# Design review: a minibinder against a bacterial polymerase nucleotidyl transferase domain-containing protein

Target sequence: MRRSDVLETLRRRRESWRTYGVRRLGLFGSFAYDRARGDSDIDLLVEFERETGYFGLVRLRTRLEDLLGRRVDIVTPAALKGPIRQRILEAVIYVE

Starting binder sequence: MSKLEKVAEKLLEEGEEVAEEIAEKSTKKEAEREYEEAKKALLEIVAELYLKFVGEESDKSIKKLSKEVKEVEKILEKAYEKVLNN

Co-folded model of the target and the binder:
Amino acid sequence: MRRSDVLETLRRRRESWRTYGVRRLGLFGSFAYDRARGDSDIDLLVEFERETGYFGLVRLRTRLEDLLGRRVDIVTPAALKGPIRQRILEAVIYVE
Amino acid sequence: MSKLEKVAEKLLEEGEEVAEEIAEKSTKKEAEREYEEAKKALLEIVAELYLKFVGEESDKSIKKLSKEVKEVEKILEKAYEKVLNN
């Protein structure tokens, strides 16, 4: 599975994840650099339309794992701290 | 109040919202699906919270989390049963 496959799946299946209150979704990490290995998790930056709690986050993660057939790590912008925040935001590829 | 106790209270509040969603499902199949998904989500949340706070929180705070988790389980089940009995 390549970067383009992940982005295309997320774009085609947009309604499957937007119903969870997602305003914008971005790919970062090894898949964004097209360096993912067979066991790499898919790293997604998720911006929610409104405050989302523990249930919302886990339910979205489960849905995204079902869509992509692979483990997904979800991060919100608020969870990014220090220098890693800038690096991720500079490299993130948003799903249009 | 400790960080874990605040989280436990938030978890109960979220559980109540999820229970309302389950109770509002129009079919028993939809309610069953949402109930099972909510139970799985709760287990994953609890596992992550336990790992995050291991060694950082008192036994009292962990017992409070356990109590609130059991309450969430009850609320979710009651909401599902309400749909089954309609």
């Amino acid at each position: 599975m390549r970067r383009s496959d992940v982005l295309e799946t997320l774009r085609r299946r947009r309604e499957s994840w937007r119903t969870y209150g997602v305003r914008r979704l971005g790919l970062f990490g090894s898949f964004a650099y097209d360096r993912a290995r067979g066991d790499s998790d898919i790293d997604l930056l998720v911006e929610f339309e409104r405050e989302t709690g523990y249930f919302g986050l886990v339910r979205l993660r489960t849905r995204l794992e079902d869509l992509l057939g692979r483990r997904v790590d979800i991060v919100t912008p608020a969870a990014l701290k220090g220098p890693i925040r800038q690096r991720i935001l500079e490299a993130v590829i948003y799903v249009e | 109040m400790s960080k874990l106790e605040k989280v436990a209270e938030k978890l109960l509040e979220e559980g109540e919202e999820v229970a309302e969603e389950i109770a509002e499902k129009s079919t028993k199949k939809e309610a069953e699906r949402e109930y099972e998904e909510a139970k799985k989500a709760l287990l994953e949340i609890v596992a992550e919270l336990y790992l995050k706070f291991v060694g950082e929180e008192s036994d009292k705070s962990i017992k409070k989390l356990s109590k609130e988790v059991k309450e969430v389980e009850k609320i979710l089940e009651k909401a599902y049963e309400k749909v089954l009995n309609n």

All structures and effects on binding described here are computed predictions, and none has been measured.

Trial 1. The variant with isoleucine in place of Leu42 is predicted to bind worse than its parent, the starting design, and is dropped. Leu42, in the binder's second helix, rests against the target's Phe55. The mutant has no reliably modelled placement on the target, so its contacts cannot explain the loss, though branching close to the backbone may fit poorly here.

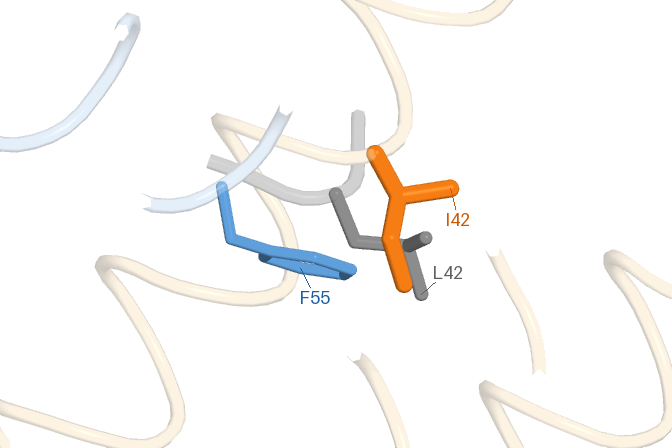
Isoleucine in place of Leu42 near the target's Phe55, with the old side chain in gray, the new one in orange and target residues in blue. In every panel, a dashed line is a polar contact in that particular model; the text follows the consensus of the predictions, so the two can differ.

Trial 2. Isoleucine in place of Glu37 brings a large predicted gain in affinity, and this variant becomes the parent. The glutamate, in the second helix, has no consistent partner, whereas isoleucine lies against the target's Arg59, Thr62 and Arg63, probably covering their nonpolar portions. The binder also adds contacts from Val18 to Arg59 and Lys40 to Thr62, plus a hydrogen bond from Glu34 to Tyr20. Its first helix gives up side-chain packing against the target's Tyr54.

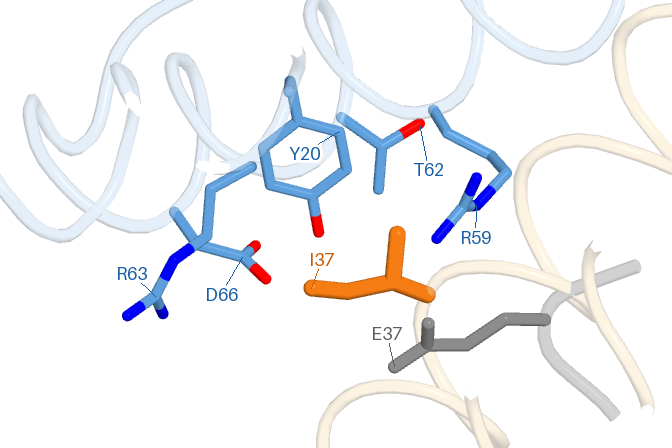
Isoleucine in place of Glu37, with the target's Tyr20, Arg59, Thr62, Arg63 and Asp66.

Trial 3. The binder with threonine in place of Glu14 is a weaker predicted hit than the parent and is set aside. From the first helix, Glu14 touches the target's Gly53 and Phe55 and hydrogen-bonds to the backbone of Tyr54 and Phe55. Threonine keeps only the contact with Phe55, and the binder's Leu49 leaves Tyr54. The lost hydrogen bonds may contribute, but need not be the whole explanation.

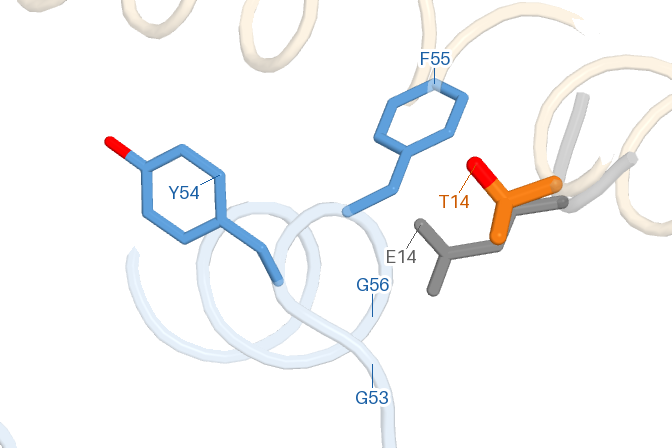
Threonine in place of Glu14, with the target's Gly53, Tyr54, Phe55 and Gly56.

Trial 4. With glutamate in place of Lys40, predicted affinity falls sharply, and the parent stays. Lys40, in the second helix, leans on the target's Thr62, while glutamate finds no lasting partner. The binder's Glu48 loses its salt bridge to Arg61 and Leu49 its contact with Tyr54, although Arg33 gains a salt bridge to Asp66. Lost packing and added negative charge near the target's acidic Glu65 and Asp66 are plausible causes.

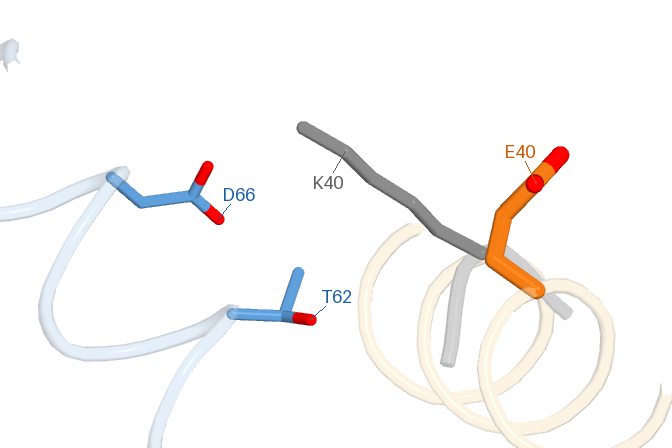
Glutamate in place of Lys40, with the target's Thr62 and Asp66.

Trial 5. Carrying leucine in place of Glu48, the binder roughly matches the parent in predicted binding, and the mutation is not kept. Glu48, in the second helix, hydrogen-bonds to the target's Tyr54 and forms a salt bridge with Arg61, while leucine merely grazes Val58. New contacts from the first helix, including the binder's Val7 against Tyr54, may make up the difference.

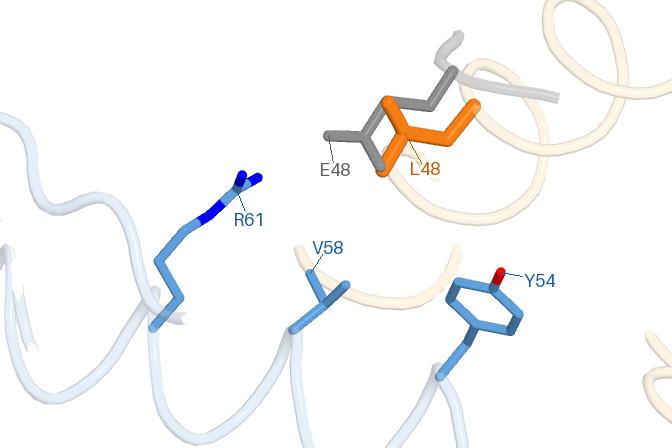
Leucine in place of Glu48, with the target's Tyr54, Val58 and Arg61.

Trial 6. Serine in place of Ala38 likely favors complex formation and joins Ile37 in the new parent. The alanine, in the second helix, hardly reaches the target's Phe55 and Arg59. Serine contacts Phe55 and hydrogen-bonds to Arg59, so its hydroxyl seems to give the arginine a partner while adding little bulk.

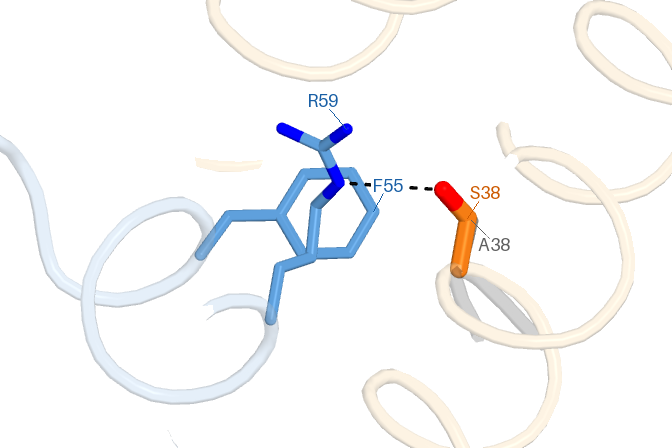
Serine in place of Ala38, with the target's Phe55 and Arg59.

Trial 7. The variant with glutamate in place of Ala41 is expected to bind far worse and is discarded. Ala41, in the second helix, nestles among the target's Phe55, Val58 and Arg59. Glutamate retains these neighbors and adds a salt bridge to Arg59, but the binder's Val18 loses Arg59 and Glu34 loses its hydrogen bond to Tyr20. A larger, charged side chain probably crowds this partly nonpolar spot, at a cost the salt bridge cannot repay.

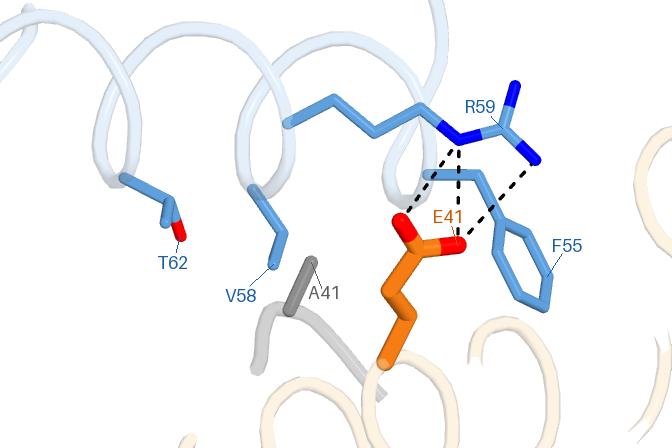
Glutamate in place of Ala41, with the target's Phe55, Val58, Arg59 and Thr62.

Trial 8. For glutamate in place of Leu11, the prediction is a large loss of affinity, so leucine stays. Leu11, in the first helix, lies against the ring of the target's Phe55. Glutamate touches Tyr54 and Phe55 and hydrogen-bonds to their backbone, while the binder's Lys10 gains a salt bridge to Glu51 and Glu48 loses its hydrogen bond to Tyr54. The new polar contacts apparently cannot offset burying a charge where a hydrophobic side chain meets an aromatic ring.

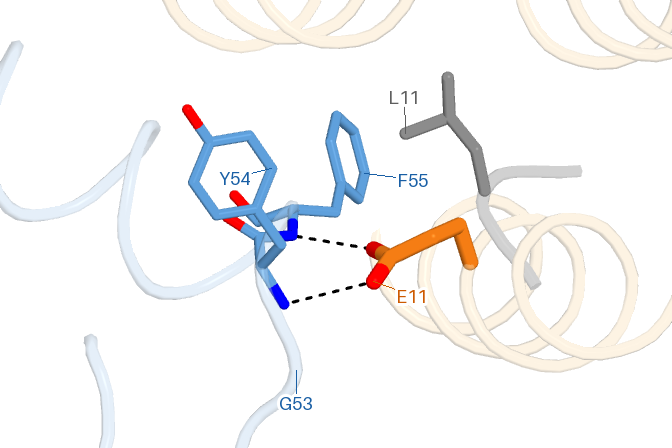
Glutamate in place of Leu11, with the target's Gly53, Tyr54 and Phe55.

Trial 9. The binder with isoleucine in place of Arg33 is a comparable predicted hit to the parent, which is retained. Arg33, in the second helix, touches the target's Arg63, bringing like charges together. Isoleucine removes that repulsion but only brushes Arg63, and the binder's Ser38 loses contact with Phe55. These effects may cancel.

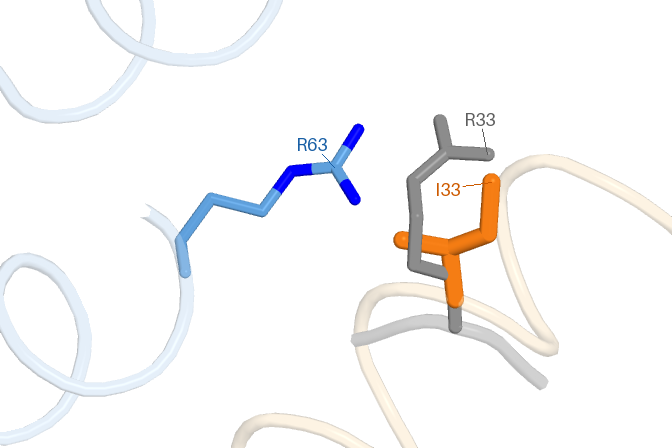
Isoleucine in place of Arg33, with the target's Arg63.

Trial 10. With aspartate in place of Glu14, predicted affinity is about level with the parent's, and glutamate remains. In this parent, Glu14 touches the target's Gly53 and Phe55 and hydrogen-bonds to their backbone. Aspartate keeps only a contact with Phe55, and the binder's Ser38 slips off that residue. Threonine also lost its backbone bonds here but fared worse, on an earlier parent. The contacts do not explain the difference, though keeping the negative charge may matter.

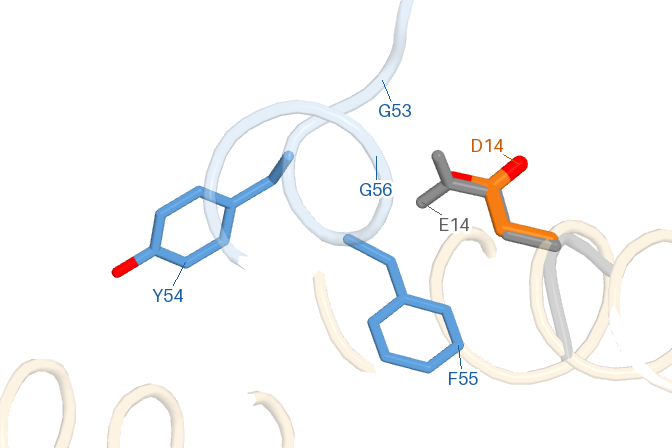
Aspartate in place of Glu14, with the target's Gly53, Tyr54, Phe55 and Gly56.

Trial 11. Carrying threonine in place of Ile45, the binder outperforms the parent in predicted binding and replaces it. Ile45, in the second helix, touches the target's Tyr54, Phe55 and Val58, whereas threonine touches only Tyr54. The binder's Lys10 gains contact with Gly53 and Glu14 a hydrogen bond to the Gly56 backbone, while Val18 and Ser38 part from Phe55, and Ile37 from Arg59. The smaller side chain may let the first helix settle against the target's backbone, though the contacts alone do not clearly account for the gain.

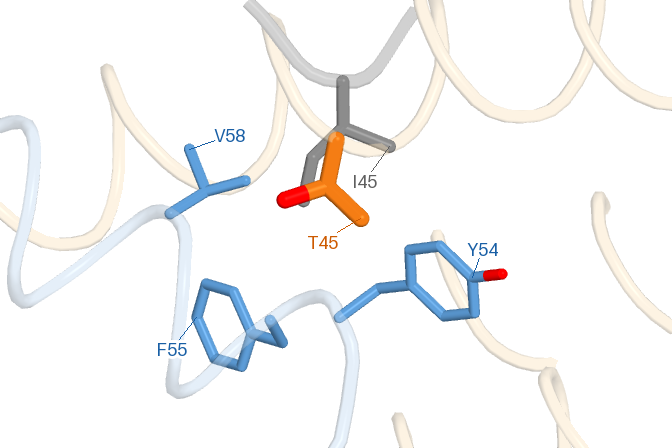
Threonine in place of Ile45, with the target's Tyr54, Phe55 and Val58.

Trial 12. Leucine in place of Glu57 likely leaves complex formation unaffected and is not carried forward. The position lies in a binder loop, where neither side chain engages the target consistently, so the added hydrophobic surface presumably has nothing to cover.

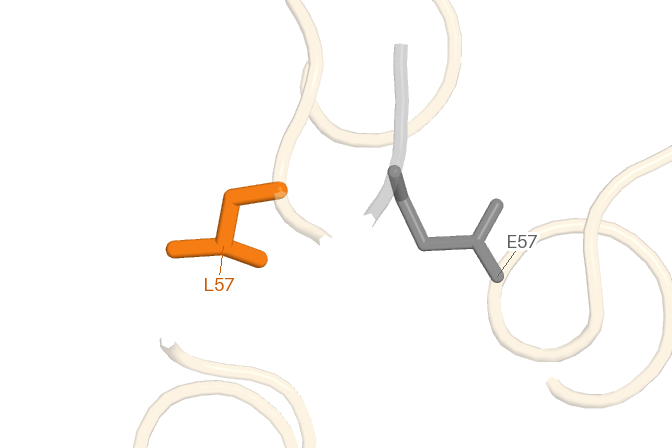
Leucine in place of Glu57, with no target residue near enough to draw.

Trial 13. The variant with asparagine in place of Glu34 is predicted to bind worse and is dropped. Glu34, in the second helix, hydrogen-bonds to the target's Tyr20 and forms a salt bridge with Arg59. Asparagine offers just a hydrogen bond to Arg59. The binder's Arg33 also comes to rest against Arg63, and Glu14 loses its bond to the Phe55 backbone, so the cost may arise partly from these wider shifts.

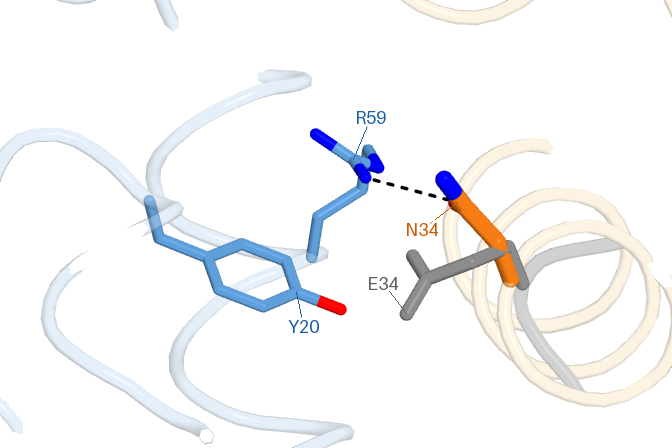
Asparagine in place of Glu34, with the target's Tyr20 and Arg59.

Trial 14. Serine in place of Glu34 gives no clear change in predicted affinity, and the parent stands. Serine forfeits both the hydrogen bond to the target's Tyr20 and the salt bridge to Arg59, which it scarcely reaches. Those interactions therefore seem dispensable, and asparagine's penalty more likely reflects its own fit or the shifts that accompany it.

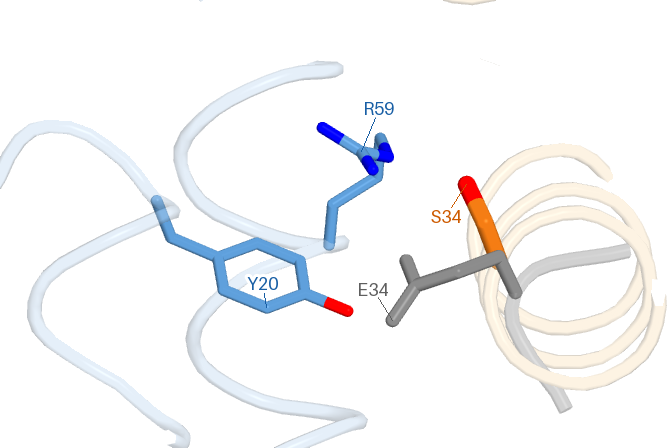
Serine in place of Glu34, with the target's Tyr20 and Arg59.

Trial 15. The binder with glutamate in place of Asp59 is predicted to be about as good a hit as the parent and is not adopted. Neither residue, in the binder's third helix, holds a contact with the target, consistent with a neutral exchange of acids away from the interface.

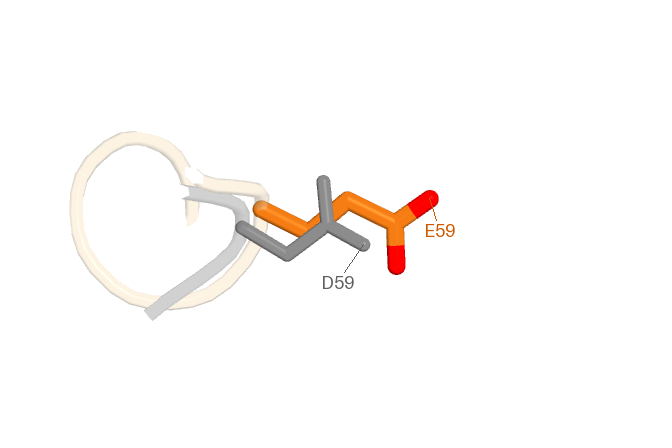
Glutamate in place of the binder's Asp59, with no target residue near enough to draw.

Trial 16. With alanine in place of Lys10, predicted affinity decreases, so lysine is kept. Lys10 reaches from the first helix to a target loop, touching Glu51 and Gly53 and hydrogen-bonding to the Glu51 backbone. Alanine keeps none of these contacts, probably because it is too short and has no side-chain hydrogen-bond donor.

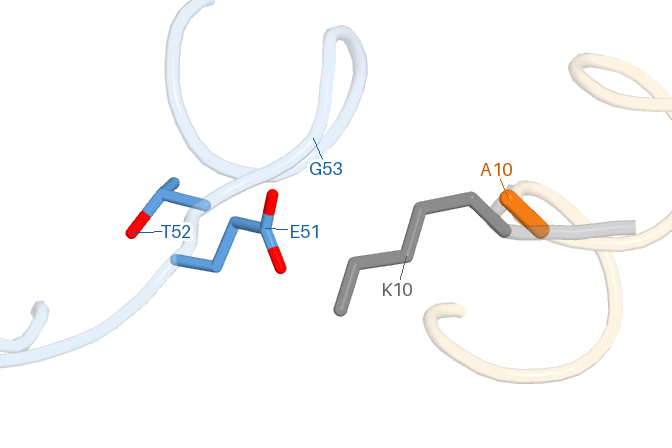
Alanine in place of Lys10, with the target's Glu51, Thr52 and Gly53.

The best design is the trial 11 variant, which combines Ile37, Ser38 and Thr45. It is predicted to bind far better than the starting design, and its interface is modelled with confidence.

Final binder sequence: MSKLEKVAEKLLEEGEEVAEEIAEKSTKKEAEREYEISKKALLETVAELYLKFVGEESDKSIKKLSKEVKEVEKILEKAYEKVLNN

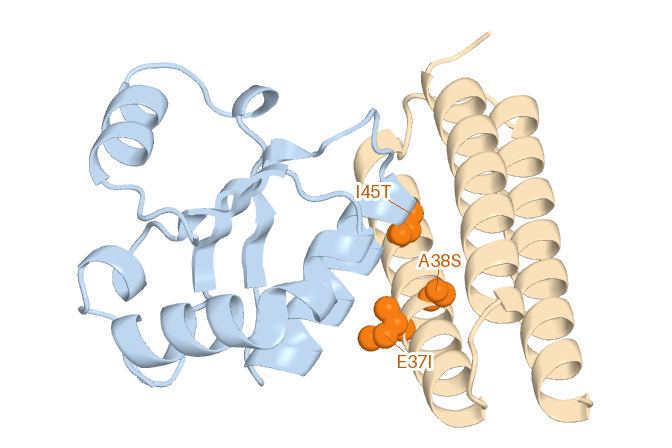
The whole final complex, with the target in pale blue, the binder in pale orange and the side chains that differ from the start as orange spheres.

The predictions favor a binder that surrounds the target's Phe55 with well-fitted nonpolar side chains: leucine at binder positions 11 and 42, and a small alanine at 41. They also favor hydrophobic isoleucine at 37 against the target's Thr62 and Arg63, serine at 38 to hydrogen-bond with Arg59, and threonine over isoleucine at 45 beside Tyr54. The binder's long Lys10 and Lys40 are worth keeping, for the target's Glu51 loop and Thr62 respectively, as is an acidic residue at 14.

The predictions argue most strongly against glutamate at binder positions 11, 40 and 41, even where it adds hydrogen bonds or a salt bridge. They also disfavor isoleucine at 42, threonine at 14, asparagine at 34 and alanine at 10. The salt bridges from the binder's Glu34 and Glu48 each appear expendable with a suitable replacement, and the mutations tried at 33, 57 and 59 offer no predicted benefit.